Client: A tyrosine on one of the target's helices sits amid the site, with an arginine one turn along. What protein is this, and what faces it?

Consultant: It is an NlpC/P60 domain-containing protein from Streptosporangiales, possibly just one domain, and the binder is a nanobody. All structures and binding outcomes here are computed, not measured.

Client: These are the sequences, each numbered sequentially, without antibody numbering.

Target: MRGTPYSWGGGGPDGPSFGIGRGAGTRGFDCSGLAEYAWSRAGARIGGDTSAQWNAGVHVPRSQIRPGDLIFFASNPANPATIHHVGIAIDATRMVHAPFTGSTVRVDTWAGVPSREREFIGIVRPA

Starting nanobody: EVQLVESGGGVVQPGGSLRLSCVASRIDFDTRIFAWYRQTPGNQRDWLATIITPEFTLYADSVKGRFTVSRDNAKNTVYLQMNSLRPEDTALYYCRDEVTGYWGQGTLVTVSS

Predicted complex (target, then binder):
């Protein structure tokens, strides 16, 4: 409801932008565009899609999660090629993310949520 | 169109505090991301802080722990609380709507003994 709109293909190092396809009419972020903006402010270049971002730093154990870490979700958690979503950790249980078309950038609890727990594949701490 | 008006600047001694305000009008405030920047004469504007959501804020290393950005959606206002001010914080301070790129006109902060 409130917040910066999700936009498919939107966002990048300089902020929200018009997306592509269904996102072409909306200035906003997709999940990876939000992550890219946030980490560009911290001086890290993590790439513009989830595949690049999965490889943009050190993989850390879930028990060592800290604010700013990237949290990844895959349709098959045994296969990184199926990653379809990324969020930015706020704390041990919550993330800020751009969830999907029609939504807005928001904070959600992911820890303990069955669908998120099933799809959780790992955490990256950008360099 | 969008208007961003900064206020709250002034003269303060080192170690002091100021709270800056940025009032936005003519926009869907809740959908926007706001940032604070500052500028000294002859230099580029330096990014200081961004508020993405009330719970997710970003800070430049130079101000981390001293400055806090916040927003009040009911008042269409973004704040920058500046504590432990130093002479090197003397600058013209701007807010910016990161979605559209619009700037305010700036408010001057002078930190001197």
């Amino acid at each position: 409801m409130r917040g910066t709109p999700y936009s498919w293909g939107g966002g990048g190092p300089d902020g929200p932008s018009f997306g592509i396809g269904r996102g072409a009419g909306t200035r906003g972020f997709d999940c990876s565009g939000l992550a890219e903006y946030a980490w560009s402010r911290a001086g890290a270049r993590i790439g513009g899609d989830t595949s690049a971002q999965w490889n943009a730093g050190v993989h850390v154990p879930r028990s060592q999660i800290r604010p700013g870490d990237l949290i990844f979700f895959a349709s098959n958690p045994a296969n990184p090629a199926t990653i379809h979503h990324v969020g930015i950790a706020i704390d041990a249980t919550r993330m800020v993310h751009a969830p999907f078309t029609g939504s807005t950038v928001r904070v959600d609890t992911w820890a303990g949520v069955p669908s998120r727990e099933r799809e959780f594949i790992g955490i990256v701490r950008p360099a | 169109e969008v208007q961003l008006v900064e206020s709250g600047g002034g003269v303060v001694q080192p170690g002091g505090s100021l709270r800056l305000s940025c009032v936005a009008s003519r926009i869907d405030f809740d959908t926007r991301i706001f940032a604070w920047y500052r500028q000294t004469p002859g230099n580029q504007r330096d990014w200081l802080a961004t508020i993405i959501t009330p719970e997710f804020t970003l800070y430049a290393d130079s101000v981390k722990g001293r400055f806090t950005v916040s927003r009040d959606n009911a008042k269409n206002t973004v704040y920058l609380q500046m504590n432990s001010l130093r002479p090197e914080d003397t600058a013209l301070y701007y807010c910016r709507d990161e979605v559209t790129g619009y700037w305010g006109q700036g408010t001057l902060v002078t930190v001197s003994s």

What happens if we change the binder's isoleucine 52 to histidine?

Consultant: Ile52, in CDR2, packs against the target's Leu34 and that tyrosine, Tyr37. The variant ranks far worse than the start, and no reliable binding pose emerges. A polar ring probably suits this greasy patch poorly.

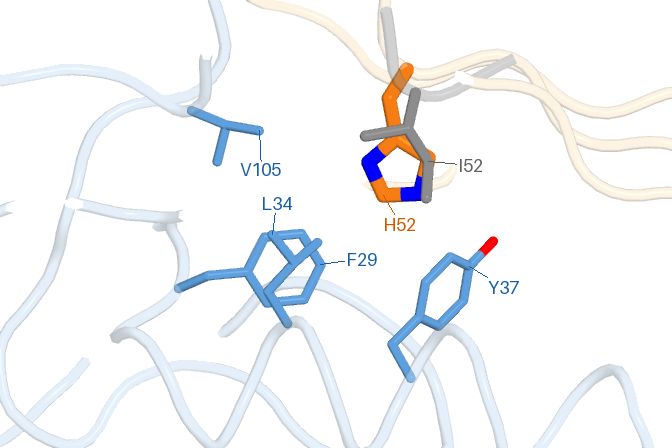
Isoleucine 52 to histidine, overlaid on the earlier pose near target Leu34 and Tyr37, with the old side chain gray, the new one orange and target residues blue. Dashes in these pictures mark polar contacts in a single prediction; the text follows the consensus of the predictions, so the two can differ.

Client: And glutamate 55 to serine?

Consultant: Glu55, also in CDR2, lies against target Val107. This too ranks far worse, leaving the binder's placement uncertain. Serine may be too short to cover the valine.

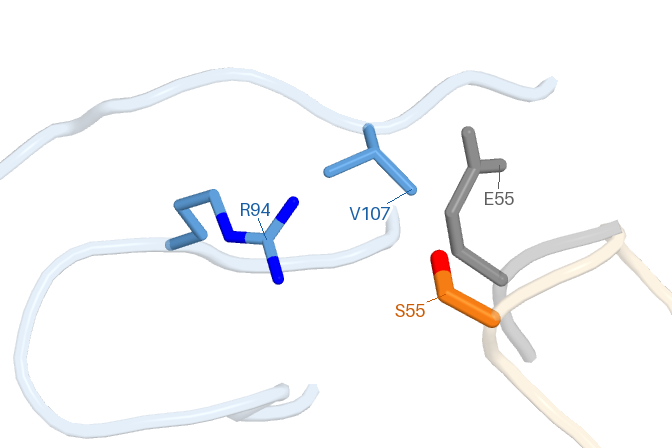
Glutamate 55 to serine, with target Arg94 and Val107.

Client: What about threonine 50 to serine?

Consultant: Thr50 both hydrogen-bonds to target Tyr37 and packs against it. The ranking is about level, so the start remains the incumbent, our best so far. Serine keeps the hydrogen bond without the packing, while a salt bridge to target Arg2 passes from binder Asp30 to Asp28. Threonine's methyl group seems dispensable.

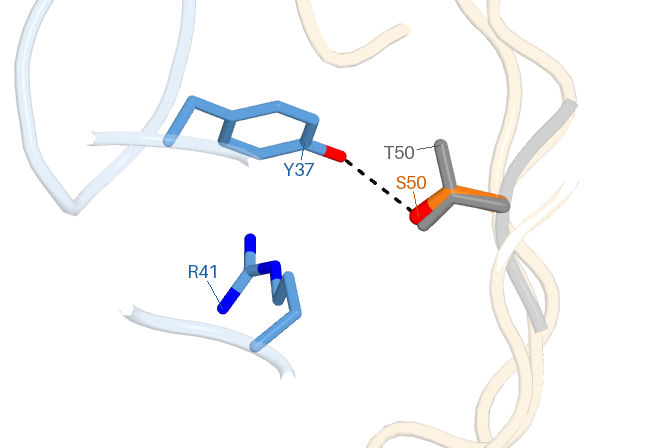
Threonine 50 to serine, with target Tyr37 and Arg41.

Client: Threonine 50 to lysine?

Consultant: That replaces the same hydroxyl beside target Tyr37. It ranks far worse, with no dependable pose. A long, positive side chain probably crowds this spot and may repel the target's nearby Arg41.

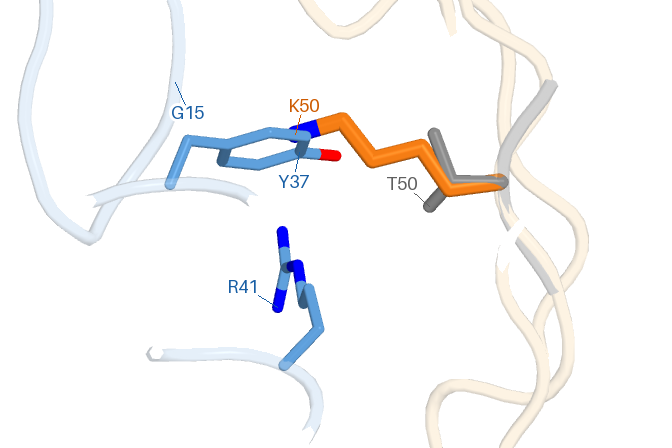
Threonine 50 to lysine, overlaid on the earlier pose near target Tyr37 and Arg41.

Client: How does arginine 32 to histidine fare?

Consultant: Arg32, in CDR1, only grazes target Thr4. The variant ranks better and becomes the incumbent. Histidine makes just as little contact, but binder Ile33 trades target Thr4 for Pro16 and Tyr37, and binder Asp28 gains a salt bridge to target Arg2. The benefit may come indirectly, from how the loop settles.

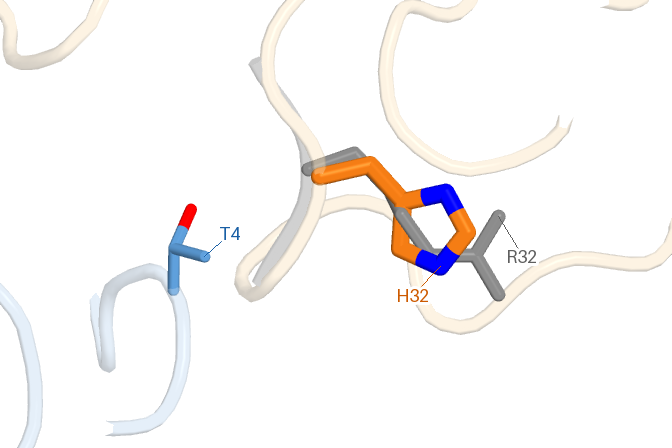
Arginine 32 to histidine, with target Thr4.

Client: Valine 99 to threonine?

Consultant: Val99, in CDR3, rests on target Pro16 and Arg27. Threonine ranks better and is carried forward. It touches the same pair, so the contacts don't explain the gain. Perhaps a similarly sized but more polar residue suits the arginine's surroundings.

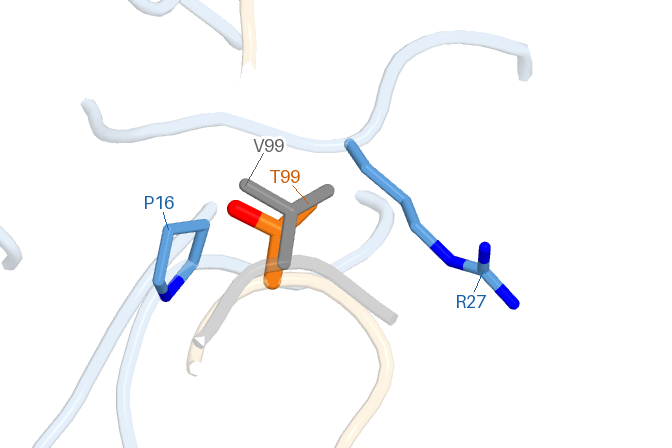
Valine 99 to threonine, with target Pro16 and Arg27.

Client: What about threonine 50 to tyrosine together with phenylalanine 56 to tyrosine?

Consultant: Thr50 has its hydrogen bond to target Tyr37, and Phe56 nestles among target Ala38, Ile88, Ile90 and Val96. The pair ranks far worse than the incumbent. Tyr50 packs against target Tyr37, Ala38 and Arg41 but loses the hydrogen bond, while Tyr56 keeps only Ile90 and Val96. Bulk at 50 or a hydroxyl in the hydrophobic patch could be responsible; this variant cannot separate them.

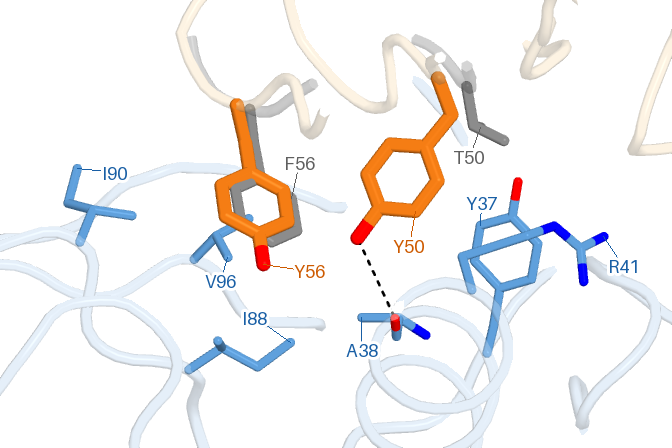
Threonine 50 to tyrosine and phenylalanine 56 to tyrosine, with target Tyr37, Ala38, Arg41, Ile88, Ile90 and Val96.

Client: Threonine 99 to leucine?

Consultant: Thr99 sits against target Pro16 and Arg27. With leucine, the design ranks worse. Both contacts survive, and a backbone hydrogen bond to Arg27 appears, but binder Ile33 slips off target Pro16 and Tyr37. The larger side chain may displace its neighbors.

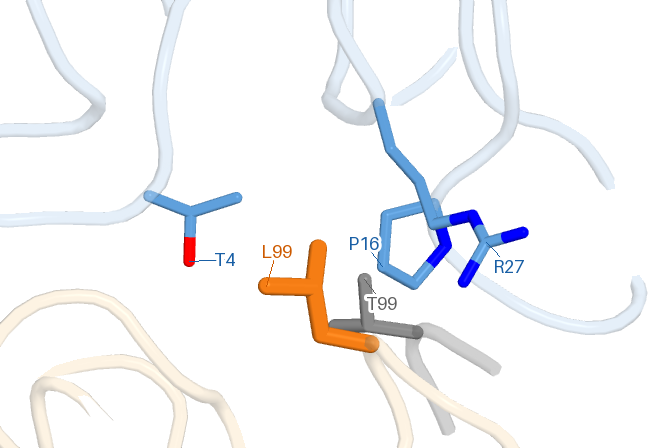
Threonine 99 to leucine, with target Thr4, Pro16 and Arg27.

Client: And glutamate 55 to methionine?

Consultant: Glu55 still leans on target Val107. The ranking hardly moves, and the incumbent stays. Methionine preserves that contact. Taken with the serine result, this suggests that reach matters here more than negative charge.

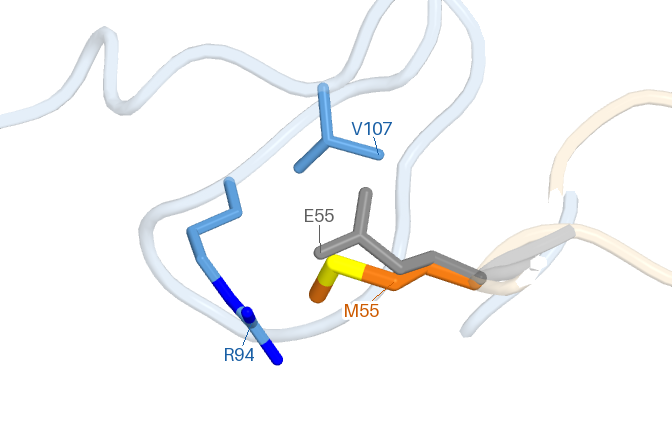
Glutamate 55 to methionine, with target Arg94 and Val107.

Client: Isoleucine 52 to arginine?

Consultant: This replaces the side chain covering target Leu34 and Tyr37. The variant ranks far worse and has no convincing pose. As with histidine, the likely problem is a polar group against a nonpolar surface.

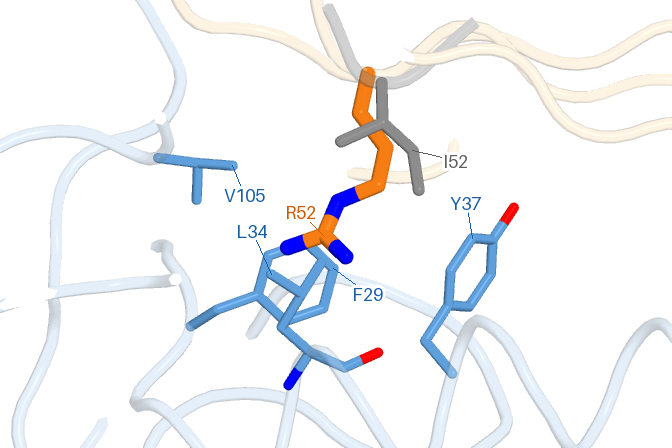
Isoleucine 52 to arginine, overlaid on the earlier pose near target Leu34 and Tyr37.

Client: What does glutamate 98 to methionine do?

Consultant: Glu98, in CDR3, packs against target Tyr37, hydrogen-bonds to it and forms a salt bridge with target Arg41. Methionine ranks far worse, and the complex cannot be modelled with confidence. The swap tolerated at 55 probably costs more here because this carboxylate serves two polar partners.

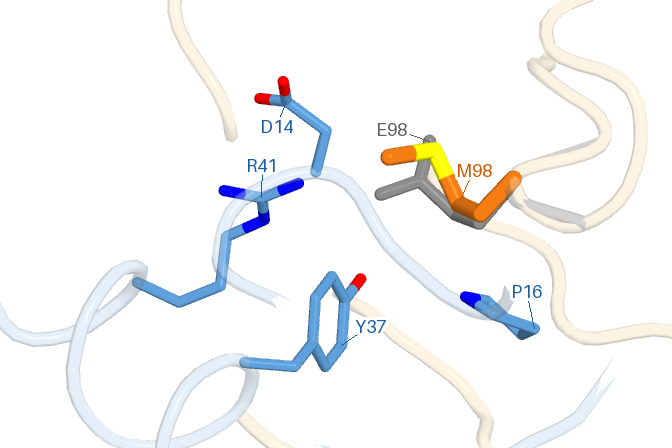
Glutamate 98 to methionine, overlaid on the earlier pose near target Tyr37 and Arg41.

Client: How about isoleucine 33 to leucine with threonine 100 to valine?

Consultant: Ile33 contacts target Pro16, Phe29 and Tyr37, while Thr100 only brushes target Arg27. Together the mutations rank better, and both join the incumbent. Leu33 keeps all three partners and Val100 now packs against Arg27, although binder Thr31 loses a backbone hydrogen bond to target Thr4. Snugger nonpolar packing is a plausible reason, but neither mutation can be credited alone.

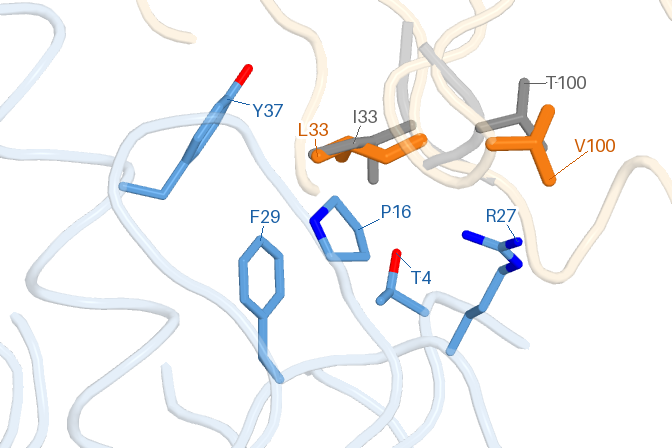
Isoleucine 33 to leucine and threonine 100 to valine, with target Pro16, Arg27, Phe29 and Tyr37.

Client: Glutamate 98 to lysine?

Consultant: Glu98 links target Tyr37 and Arg41. Reversing its charge ranks far worse, with no trustworthy pose. Lysine would set a positive charge beside the arginine, and since neutral methionine also fares badly, losing the carboxylate is probably the shared cause.

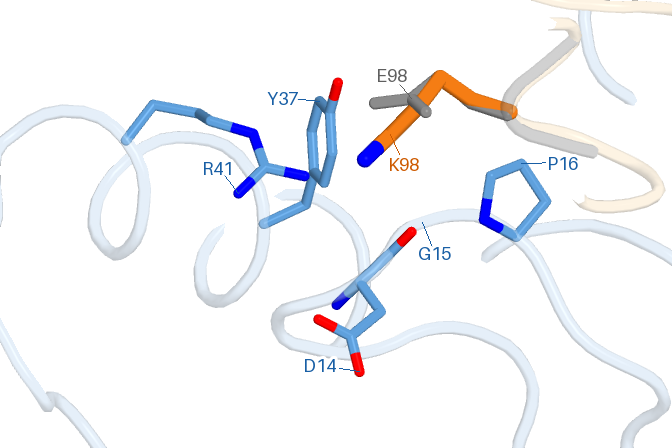
Glutamate 98 to lysine, overlaid on the earlier pose near target Tyr37 and Arg41.

Client: Leucine 33 to arginine?

Consultant: Leu33 fits against target Pro16, Phe29 and Tyr37. Arginine ranks far worse, and the binder's position becomes unclear. Those three rings probably favor a compact hydrocarbon over a long, charged chain.

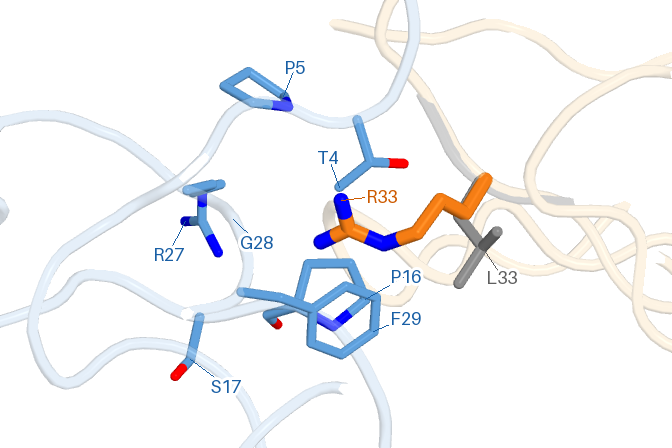
Leucine 33 to arginine, overlaid on the earlier pose near target Pro16, Arg27 and Phe29.

Client: And threonine 99 to phenylalanine?

Consultant: In the incumbent, Thr99 touches target Pro16 and Arg27, with a backbone hydrogen bond to the latter. This variant ranks worse. The ring reaches target Thr4 and Pro5 as well, but that hydrogen bond goes, as does one between the backbones of binder Asp30 and target Gly3. Binder Val100 also leaves Arg27. As with leucine, extra bulk seems to disturb the surrounding fit.

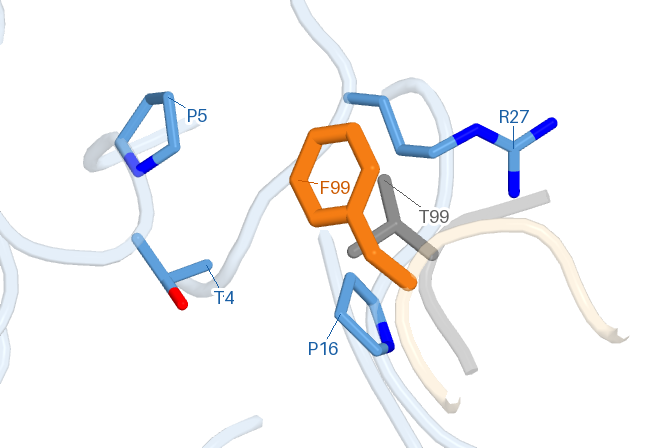
Threonine 99 to phenylalanine, with target Thr4, Pro5, Pro16 and Arg27.

Client: What about glycine 101 to lysine?

Consultant: Gly101, in CDR3, has no consistent contact with the target. Lysine ranks better and enters the incumbent. It packs against target Asp14 and hydrogen-bonds to the backbone of Asp14 and Pro16, while binder Arg96 gains a salt bridge to Asp14. A long, positive side chain probably suits this loop's carbonyls and acidic residue.

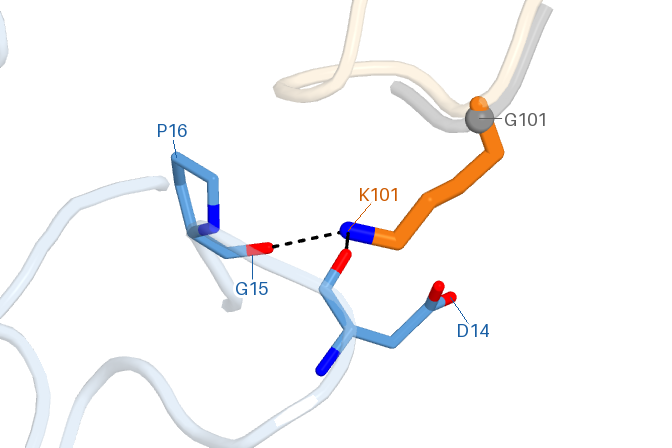
Glycine 101 to lysine, with target Asp14, Gly15 and Pro16.

Client: Where does that leave the design?

Consultant: That variant is the best overall. It carries arginine 32 to histidine, isoleucine 33 to leucine, valine 99 to threonine, threonine 100 to valine and glycine 101 to lysine. It ranks far better than the start, and its interface is predicted with confidence.

Final nanobody: EVQLVESGGGVVQPGGSLRLSCVASRIDFDTHLFAWYRQTPGNQRDWLATIITPEFTLYADSVKGRFTVSRDNAKNTVYLQMNSLRPEDTALYYCRDETVKYWGQGTLVTVSS

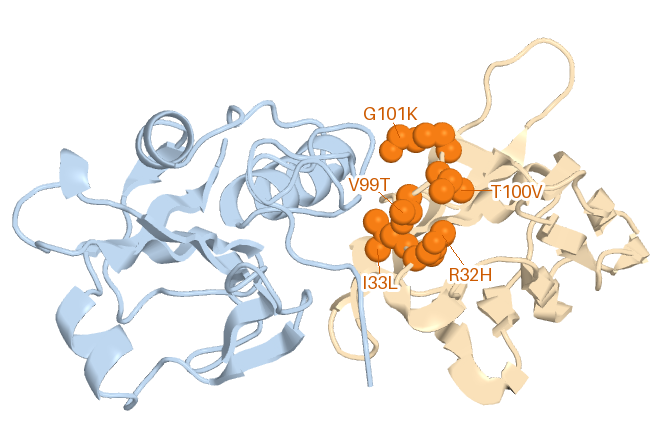
The whole final complex, with the target pale blue, the binder pale orange and the side chains that differ from the start as orange spheres.

Client: So what does this target want from a binder?

Consultant: The predictions favor a mixed polar and hydrophobic ring around target Tyr37. Glutamate at binder position 98 links it to target Arg41, a small hydroxyl residue at 50 adds a hydrogen bond, and aliphatic residues at 33 and 52 cover it and its nonpolar neighbors. Phe56 sits on target Ile88, Ile90 and Val96, while position 55 appears to need enough length to reach target Val107, charged or not.

Toward the edges, binder Asp28 and Asp30 pair with target Arg2, and binder Arg96 and Lys101 engage the loop around target Asp14. Compact residues at 99 and 100 lie against target Arg27, with threonine preferred at 99, and histidine is favored over arginine at 32.

The predictions argue against polar or charged replacements at 52, arginine at 33, losing the carboxylate at 98, serine at 55, and large side chains at 50 or 99, even when they touch more of the target.